# Design review: a minibinder against a Bacillaceae transmembrane secretion effector

The target is a transmembrane secretion effector from Bacillaceae.

Target sequence: MTQALDVFIEYKIHEKYVKPYEESMKKIKERVQEVGASDFEWYEAADQPNLYVEMFKVKDYAAYEKIKSLRQDESESLTKDFAAYVAGGSSKVHCWAFKRKMI

Starting binder sequence: SLSPAVKQAVREAFQPFMAEYLAGNPDFDGSDEDVRELQGSGDRFAGFLWKLLAVDMGVDVDREELLAYFRRLERRWLAQ

Predicted starting complex, target first:
């Protein structure tokens, strides 16, 4: 039985690329939704400039692994320039996924 | 205070948080700046956990207590 996951993604954007990065977010959202993301939310951190967070759900771990790969390893498949926008490169795109536990 | 179940959930999330953080920060060596950056990332991640537990799942958990507990896990990790 597959289990839905809650995903948290965090990264900084080079100050000079903030505008093109933000313009690319519609496409980024479309690409992650094609892989299986739902309930997509996008935030800028209140405590640090140019730091962004994405939160969404995916249906299973395979969808999460593909999204993590698109963010960290295969970013040209996400959008053409995503890795170039990220301060420190795409390896600095931090991704986590969590199973919900019953409490 | 945090329930035992909430503390356990936070401890379980702490391990993959650190693993991913260190993979993306291979030069981490514990300098004051390294620690400040870790704690900033940790606070944002802990806020995400709080949102999942309190807002999405309806668990009675105080945000500041959860963030403080997460910081305590970071300090324990750093002291090793």
């Amino acid at each position: 039985m597959t289990q839905a996951l809650d995903v948290f993604i965090e990264y900084k954007i080079h100050e000079k690329y903030v505008k093109p990065y933000e313009e690319s977010m519609k496409k980024i959202k479309e690409r992650v939704q094609e892989v299986g993301a739902s309930d997509f939310e996008w935030y800028e951190a209140a405590d640090q400039p140019n730091l962004y967070v994405e939160m969404f759900k995916v249906k299973d771990y395979a969808a999460y692994e593909k999204i993590k790969s698109l963010r960290q390893d295969e970013s040209e498949s996400l959008t053409k320039d995503f890795a170039a926008y990220v301060a420190g490169g795409s390896s600095k795109v931090h991704c986590w996924a969590f199973k919900r536990k019953m409490i | 205070s945090l329930s035992p179940a909430v503390k356990q959930a936070v401890r379980e999330a702490f391990q993959p948080f650190m693993a991913e953080y260190l993979a993306g920060n291979p030069d981490f060596d514990g300098s004051d700046e390294d620690v400040r950056e870790l704690q900033g990332s940790g606070d944002r991640f802990a806020g995400f956990l709080w949102k999942l537990l309190a807002v999405d799942m309806g668990v009675d958990v105080d945000r500041e207590e959860l963030l403080a507990y997460f910081r305590r896990l970071e300090r324990r990790w750093l002291a090793q």

All structures and outcomes here are computed predictions, plausible but untested by experiment.

## Helix 1 and the target's aromatic face

The first candidate changes binder Glu12 to Asp, Phe17 to Arg and Leu52 to Phe, and the prediction is that binding goes down. In the starting design, Glu12 forms a salt bridge with target Lys101, Phe17 rests on target Trp96, and Leu52, in helix 2, lies against target Asp6. The variant cannot be placed reliably on the target. Putting a charge where a ring met the tryptophan may be costly, but the substitutions are not separated. The starting design remains the running best.

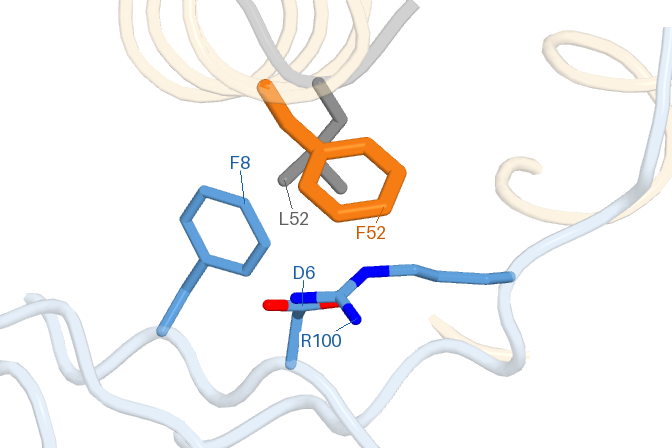
Binder Leu52 to Phe, with the old side chain in gray, the new one in orange, and target Asp6, Phe8 and Arg100 in blue. Throughout, dashed lines are the polar contacts of just the one model drawn; the description keeps to bonds found in a majority of the models.

If binder Gly24 changes to Gln, predicted affinity for the target decreases. The glycine ends helix 1 and makes a backbone hydrogen bond to target Lys92. With glutamine there, no dependable bound arrangement emerges, so there are no new contacts to explain the loss. Gly24 stays.

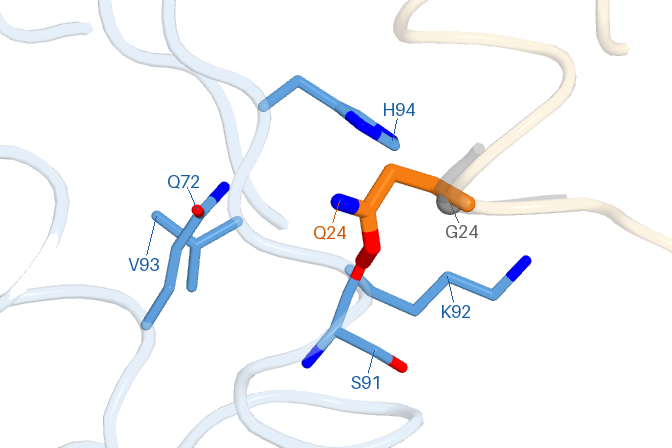
Binder Gly24 to Gln, near target Gln72, Lys92 and His94.

In the binder's Phe45 to Ile variant, the modelled bond with the target is much stronger than in the running best. This helix 2 position sits against Phe8, Trp96 and Phe98, an aromatic patch on the target's strands. Isoleucine touches the same rings, while binder Glu20 loses its contact with target His94. The contacts alone do not explain the gain, though a smaller, branched side chain may fit among the rings more easily. Ile45 is carried forward.

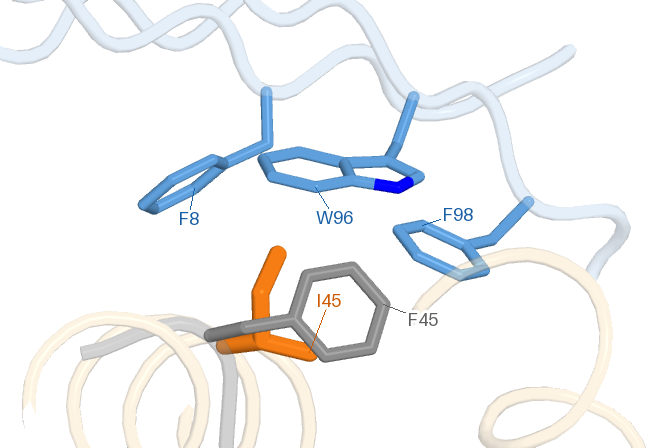
Binder Phe45 to Ile, against target Phe8, Trp96 and Phe98.

## Helix 2, the acidic patch and the target's C-terminal tail

With Arg44 to Tyr, the binder is expected to grip the target far worse. Arg44, in helix 2, pairs with target Glu10 and leans on target Leu51. Tyrosine could offer nonpolar contact but has no positive charge for the glutamate, which may be why this candidate finds no convincing position on the target. Arg44 is retained.

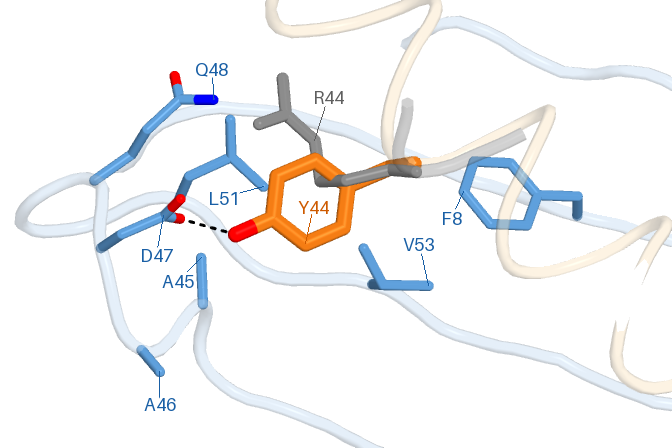
Binder Arg44 to Tyr, with target Phe8, Asp47, Gln48 and Leu51 among the surrounding residues.

For binder Met57 to Gln, the computed call is that binding is sharply up. At the end of helix 2, methionine only grazes target Arg100, Lys101 and Ile103. Glutamine hydrogen bonds to the backbone of target Lys101 and Ile103 and lies against Met102. Its amide can both donate and accept hydrogen bonds, which probably suits the exposed backbone of this tail.

Elsewhere, binder Pro16 gains contact with target Phe98 as binder Leu49 loses it, and binder Asp56 no longer sits close to the like charge of target Asp6. Gln57 joins the running best.

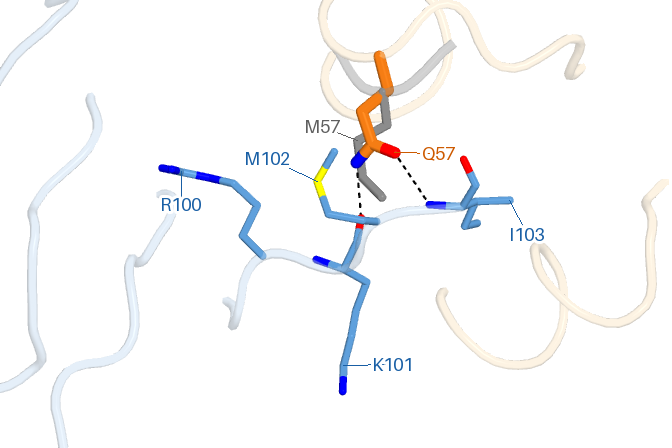
Binder Met57 to Gln, beside target Arg100, Lys101, Met102 and Ile103.

Should binder Gln57 change to Trp, affinity is predicted to fall steeply. Tryptophan rests on target Arg100, giving up the backbone hydrogen bonds and the contact with target Met102. Binder Ala9 now meets target Lys101, and binder Leu49 replaces Pro16 against target Phe98. Taken with the methionine result, this suggests that the tail rewards hydrogen bonding more than hydrophobic bulk. Gln57 stays.

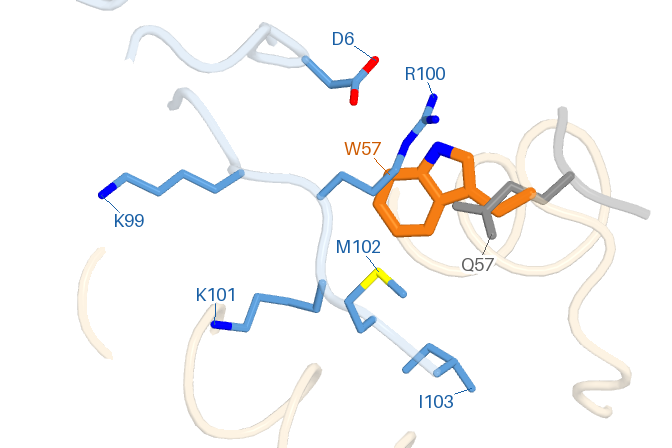
Binder Gln57 to Trp, with target Asp6 and the stretch from Lys99 to Ile103.

## The edges of the interface

In the candidate combining binder Ala9 to Ile, Pro16 to Glu and Gly24 to Gln, predicted binding is stronger than in the running best. All three lie in helix 1. Ala9 hardly reaches target Ile103, whereas the larger isoleucine settles against both Ile103 and Lys101. Glu16 touches target Phe98 as proline did. Gly24 only brushes target Ser91, Lys92 and His94, while Gln24 lies on His94 and hydrogen bonds to target Gln72 and the backbone of Cys95.

Longer side chains plausibly secure both ends of the contact along this helix, but no single substitution can take the credit. Gly24 to Gln alone is unfavorable in the starting design, so either its effect depends on the surrounding sequence or its companions outweigh it. All three are carried forward.

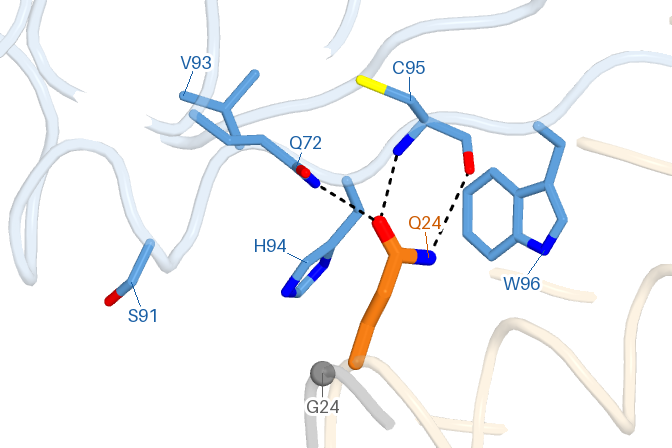
Binder Gly24 to Gln, with target Gln72, His94, Cys95 and Trp96.

With Glu16 to Met, Lys51 to Leu and Gln57 to Arg, the binder's modelled hold on the target is far worse. In the running best, Glu16 touches target Phe98, Lys51 pairs with target Glu41 and lies along Met55, and Gln57 bonds to the target's tail. The variant has no trustworthy bound structure. Leucine cannot keep the salt bridge and arginine cannot reproduce an amide's hydrogen bonding, so either could contribute. None of these substitutions is kept.

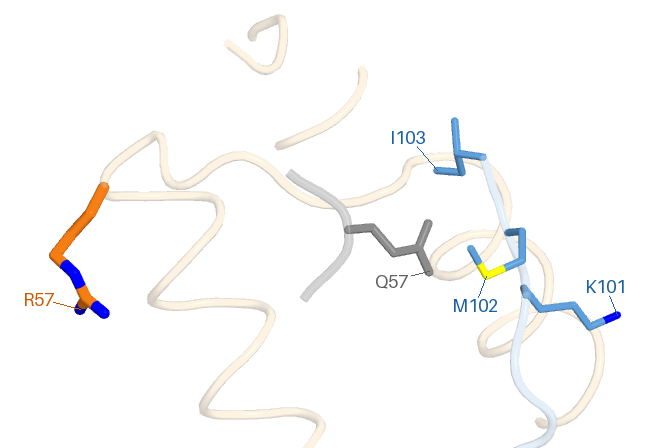
Binder Gln57 to Arg, laid onto the earlier design's pose beside target Lys101, Met102 and Ile103.

The prediction for binder Val6 to Asn is that binding is sharply down. Valine, early in helix 1, makes only glancing contact with target Ile103, and asparagine has no lasting partner on the target. Binder Gln57 loses its hydrogen bond to the target Lys101 backbone and its contact with Met102, and binder Gln24 switches a hydrogen bond from target Gln72 to His94. Asparagine is polar and a poor helix former, so it may disturb how the binder's own helices sit together. Val6 remains.

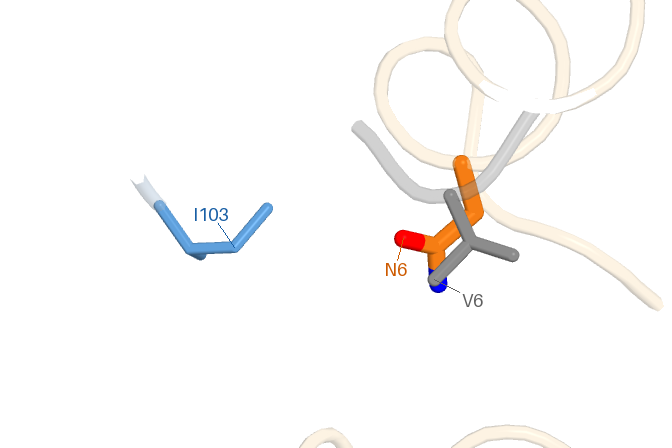
Binder Val6 to Asn, near target Ile103.

## Around target Trp96 and the neighboring strands

If binder Phe17 changes to Tyr, affinity is expected to stay about where it is. Both residues lay a ring against target Trp96 and keep the backbone hydrogen bond to it. The added hydroxyl finds no partner on the target and appears to be simply tolerated. The running best keeps Phe17.

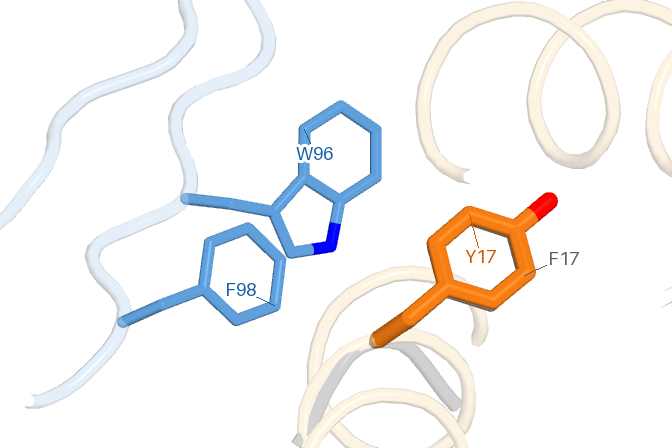
Binder Phe17 to Tyr, beside target Trp96 and Phe98.

In the variant with binder Tyr21 to His, Gln24 to His and Phe48 to Gln, the computed bond with the target is much weaker than in the running best. Tyr21 normally rests on target Trp96, Gln24 engages target Gln72, His94 and Cys95, and Phe48 spreads across target Asp6, Val7, Phe8, Met55 and Phe98. No reliable placement is found for the variant. Replacing that broadly engaged ring with a polar amide is a likely cause, though the histidines may share the cost. The candidate is set aside.

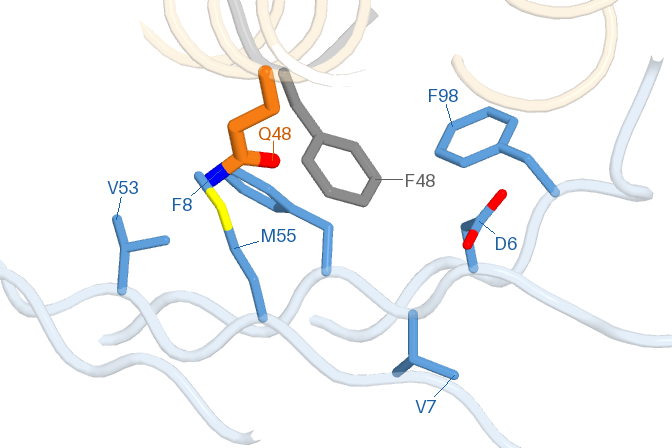
Binder Phe48 to Gln, laid onto the earlier design's pose near target Asp6, Val7, Phe8, Met55 and Phe98.

With Glu37 to Asp, the binder is predicted to grip the target about the same. Glu37, early in helix 2, forms a salt bridge with target Lys12 that the shorter aspartate does not sustain. Binder Gln24 also loses its hydrogen bond to target Gln72. Both interactions therefore seem dispensable, as polar contacts that compete with water often are. Glu37 stays.

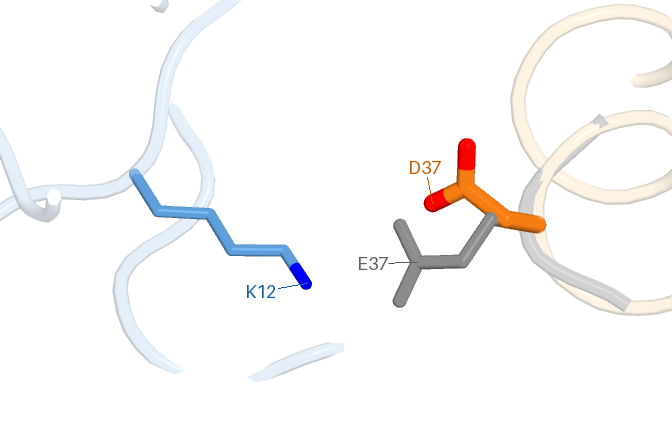
Binder Glu37 to Asp, near target Lys12.

For binder Phe17 to Leu, the modelled call is that binding is far down. Leucine keeps the backbone hydrogen bond to target Trp96 but no longer presses against that residue, and binder Tyr21 loses contact with it too. Binder Gln24 trades its hydrogen bonds to target Gln72 and Cys95 for bonding to His94. Since tyrosine is tolerated and leucine is not, position 17 appears to need an aromatic ring, with hydrophobicity alone falling short. Phe17 is retained.

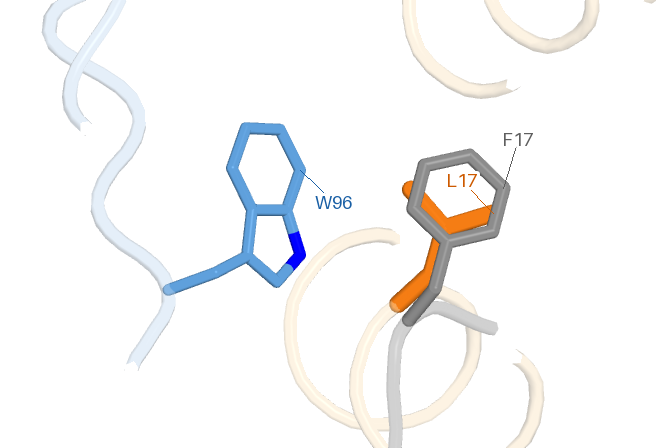
Binder Phe17 to Leu, beside target Trp96.

## Helix 2 across the target's sheet

When binder Leu52 changes to Gln, predicted affinity drops steeply. Leucine lies against target Asp6, and glutamine keeps that contact while adding a hydrogen bond to it. Meanwhile, binder Lys51 comes away from target Met55 and binder Gln24 loses its bond to target Gln72. The contacts do not clearly account for so large a loss. Perhaps the new hydrogen bond fails to repay the cost of stripping water from the amide. Leu52 stays.

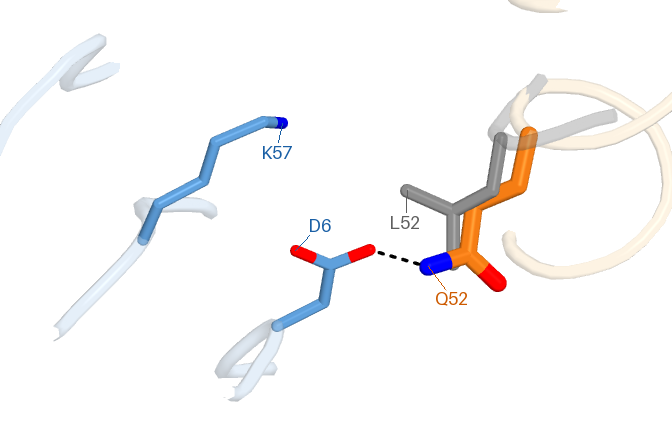
Binder Leu52 to Gln, with target Asp6 and Lys57.

In the candidate carrying binder Val6 to Glu, Leu22 to Glu and Ile45 to Phe, binding is expected to be much weaker than in the running best. Val6 only skims target Ile103, Leu22 has no persistent contact with the target, and Ile45 sits on the target's aromatic patch. How the variant would bind is left uncertain. Restoring Phe45 undoes an earlier gain, and the new charges may unsettle helix 1, but their shares cannot be separated. The running best is unchanged.

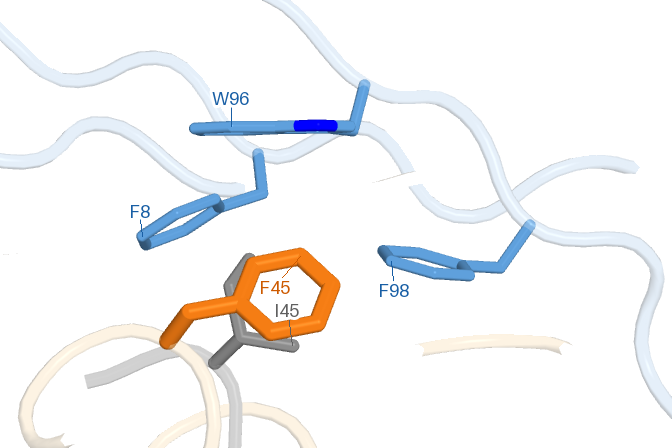
Binder Ile45 to Phe, with target Phe8, Trp96 and Phe98.

With Arg44 to Lys, the binder's predicted grip is far worse. In the running best, arginine bridges target Glu10 and Asp47 and rests on Leu51, whereas lysine engages only Glu10. Binder Phe17 also loses its backbone hydrogen bond to target Trp96, binder Glu37 parts from target Lys12, and binder Gln24 shifts a hydrogen bond from target Gln72 to His94. As both tyrosine and lysine fare poorly, the site probably needs arginine's reach and broad guanidinium group as well as its charge. Arg44 is kept.

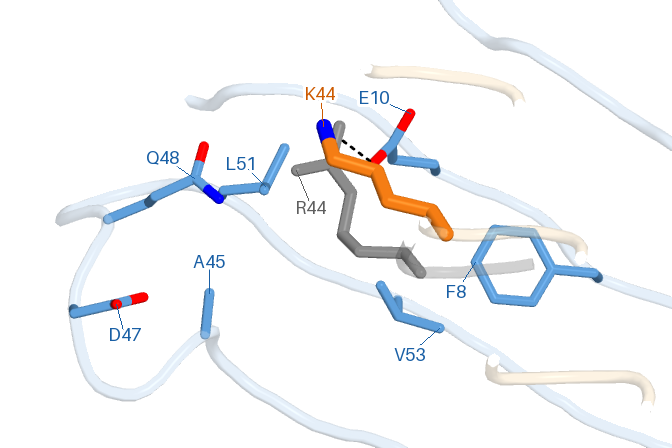
Binder Arg44 to Lys, with target Glu10, Asp47 and Leu51 among the surrounding residues.

For binder Gln24 to Gly, Ile45 to Phe and Phe48 to Trp together, the prediction is that binding is sharply down. Glycine gives up the glutamine's hydrogen bonds and only brushes target Ser91, Lys92 and His94. Phe45 meets target Trp96 and Phe98 but misses Phe8, while Trp48 keeps its predecessor's partners and adds target Trp96.

Binder Glu16 gains a backbone hydrogen bond to target Trp96, and binder Glu20 picks up target Gln72 and His94. However, binder Ile9, Tyr21 and Lys51 lose target Lys101, Trp96 and Glu41, respectively. Enlarging side chains on adjacent helical turns may crowd the center and shift the binder, although this candidate isolates no single cause. It is not adopted.

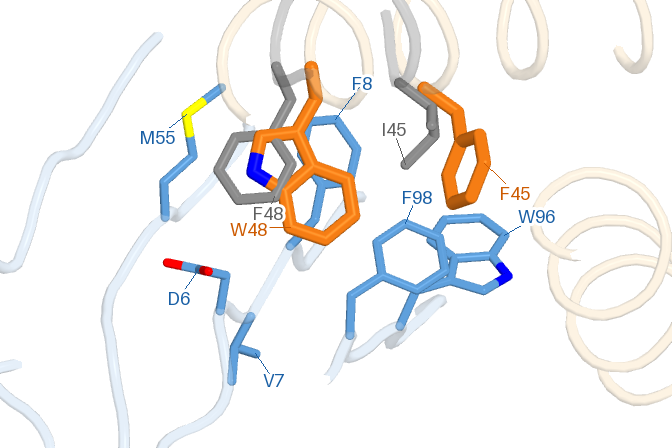
Binder Phe48 to Trp and Ile45 to Phe, against target Asp6, Val7, Phe8, Met55, Trp96 and Phe98.

## The whole interface

The best design overall carries Ala9 to Ile, Pro16 to Glu, Gly24 to Gln, Phe45 to Ile and Met57 to Gln. It is predicted to bind far better than the starting design, and its interface is modelled with confidence.

Final binder sequence: SLSPAVKQIVREAFQEFMAEYLAQNPDFDGSDEDVRELQGSGDRIAGFLWKLLAVDQGVDVDREELLAYFRRLERRWLAQ

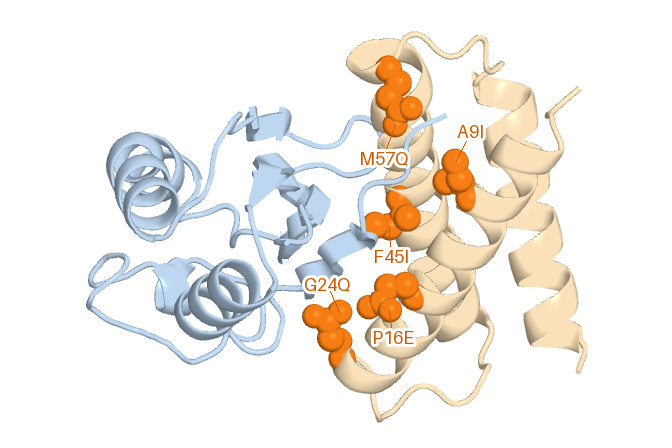
The final complex, with the target in pale blue, the binder in pale orange and the side chains that differ from the start as orange spheres.

The predictions favor a binder that covers target Phe8, Trp96 and Phe98 with well-fitted nonpolar side chains. That means isoleucine over phenylalanine at binder position 45 and an aromatic ring, Phe or Tyr, at 17. Binder Tyr21 and Phe48 complete this cover, though neither is tested alone. Around this center, the predictions favor arginine at 44 for target Glu10 and Asp47, and glutamine at 57 for the backbone of the target's tail. Binder Ile9, Glu16 and Gln24 are supported only as a group, while the salt bridge from binder Glu37 appears optional.

The predictions argue against hydrophobic bulk at binder position 57, leucine at 17, and lysine or tyrosine at 44. They also favor keeping binder Val6 and Leu52 over polar replacements, even though the first scarcely meets the target and glutamine at the second gains a hydrogen bond.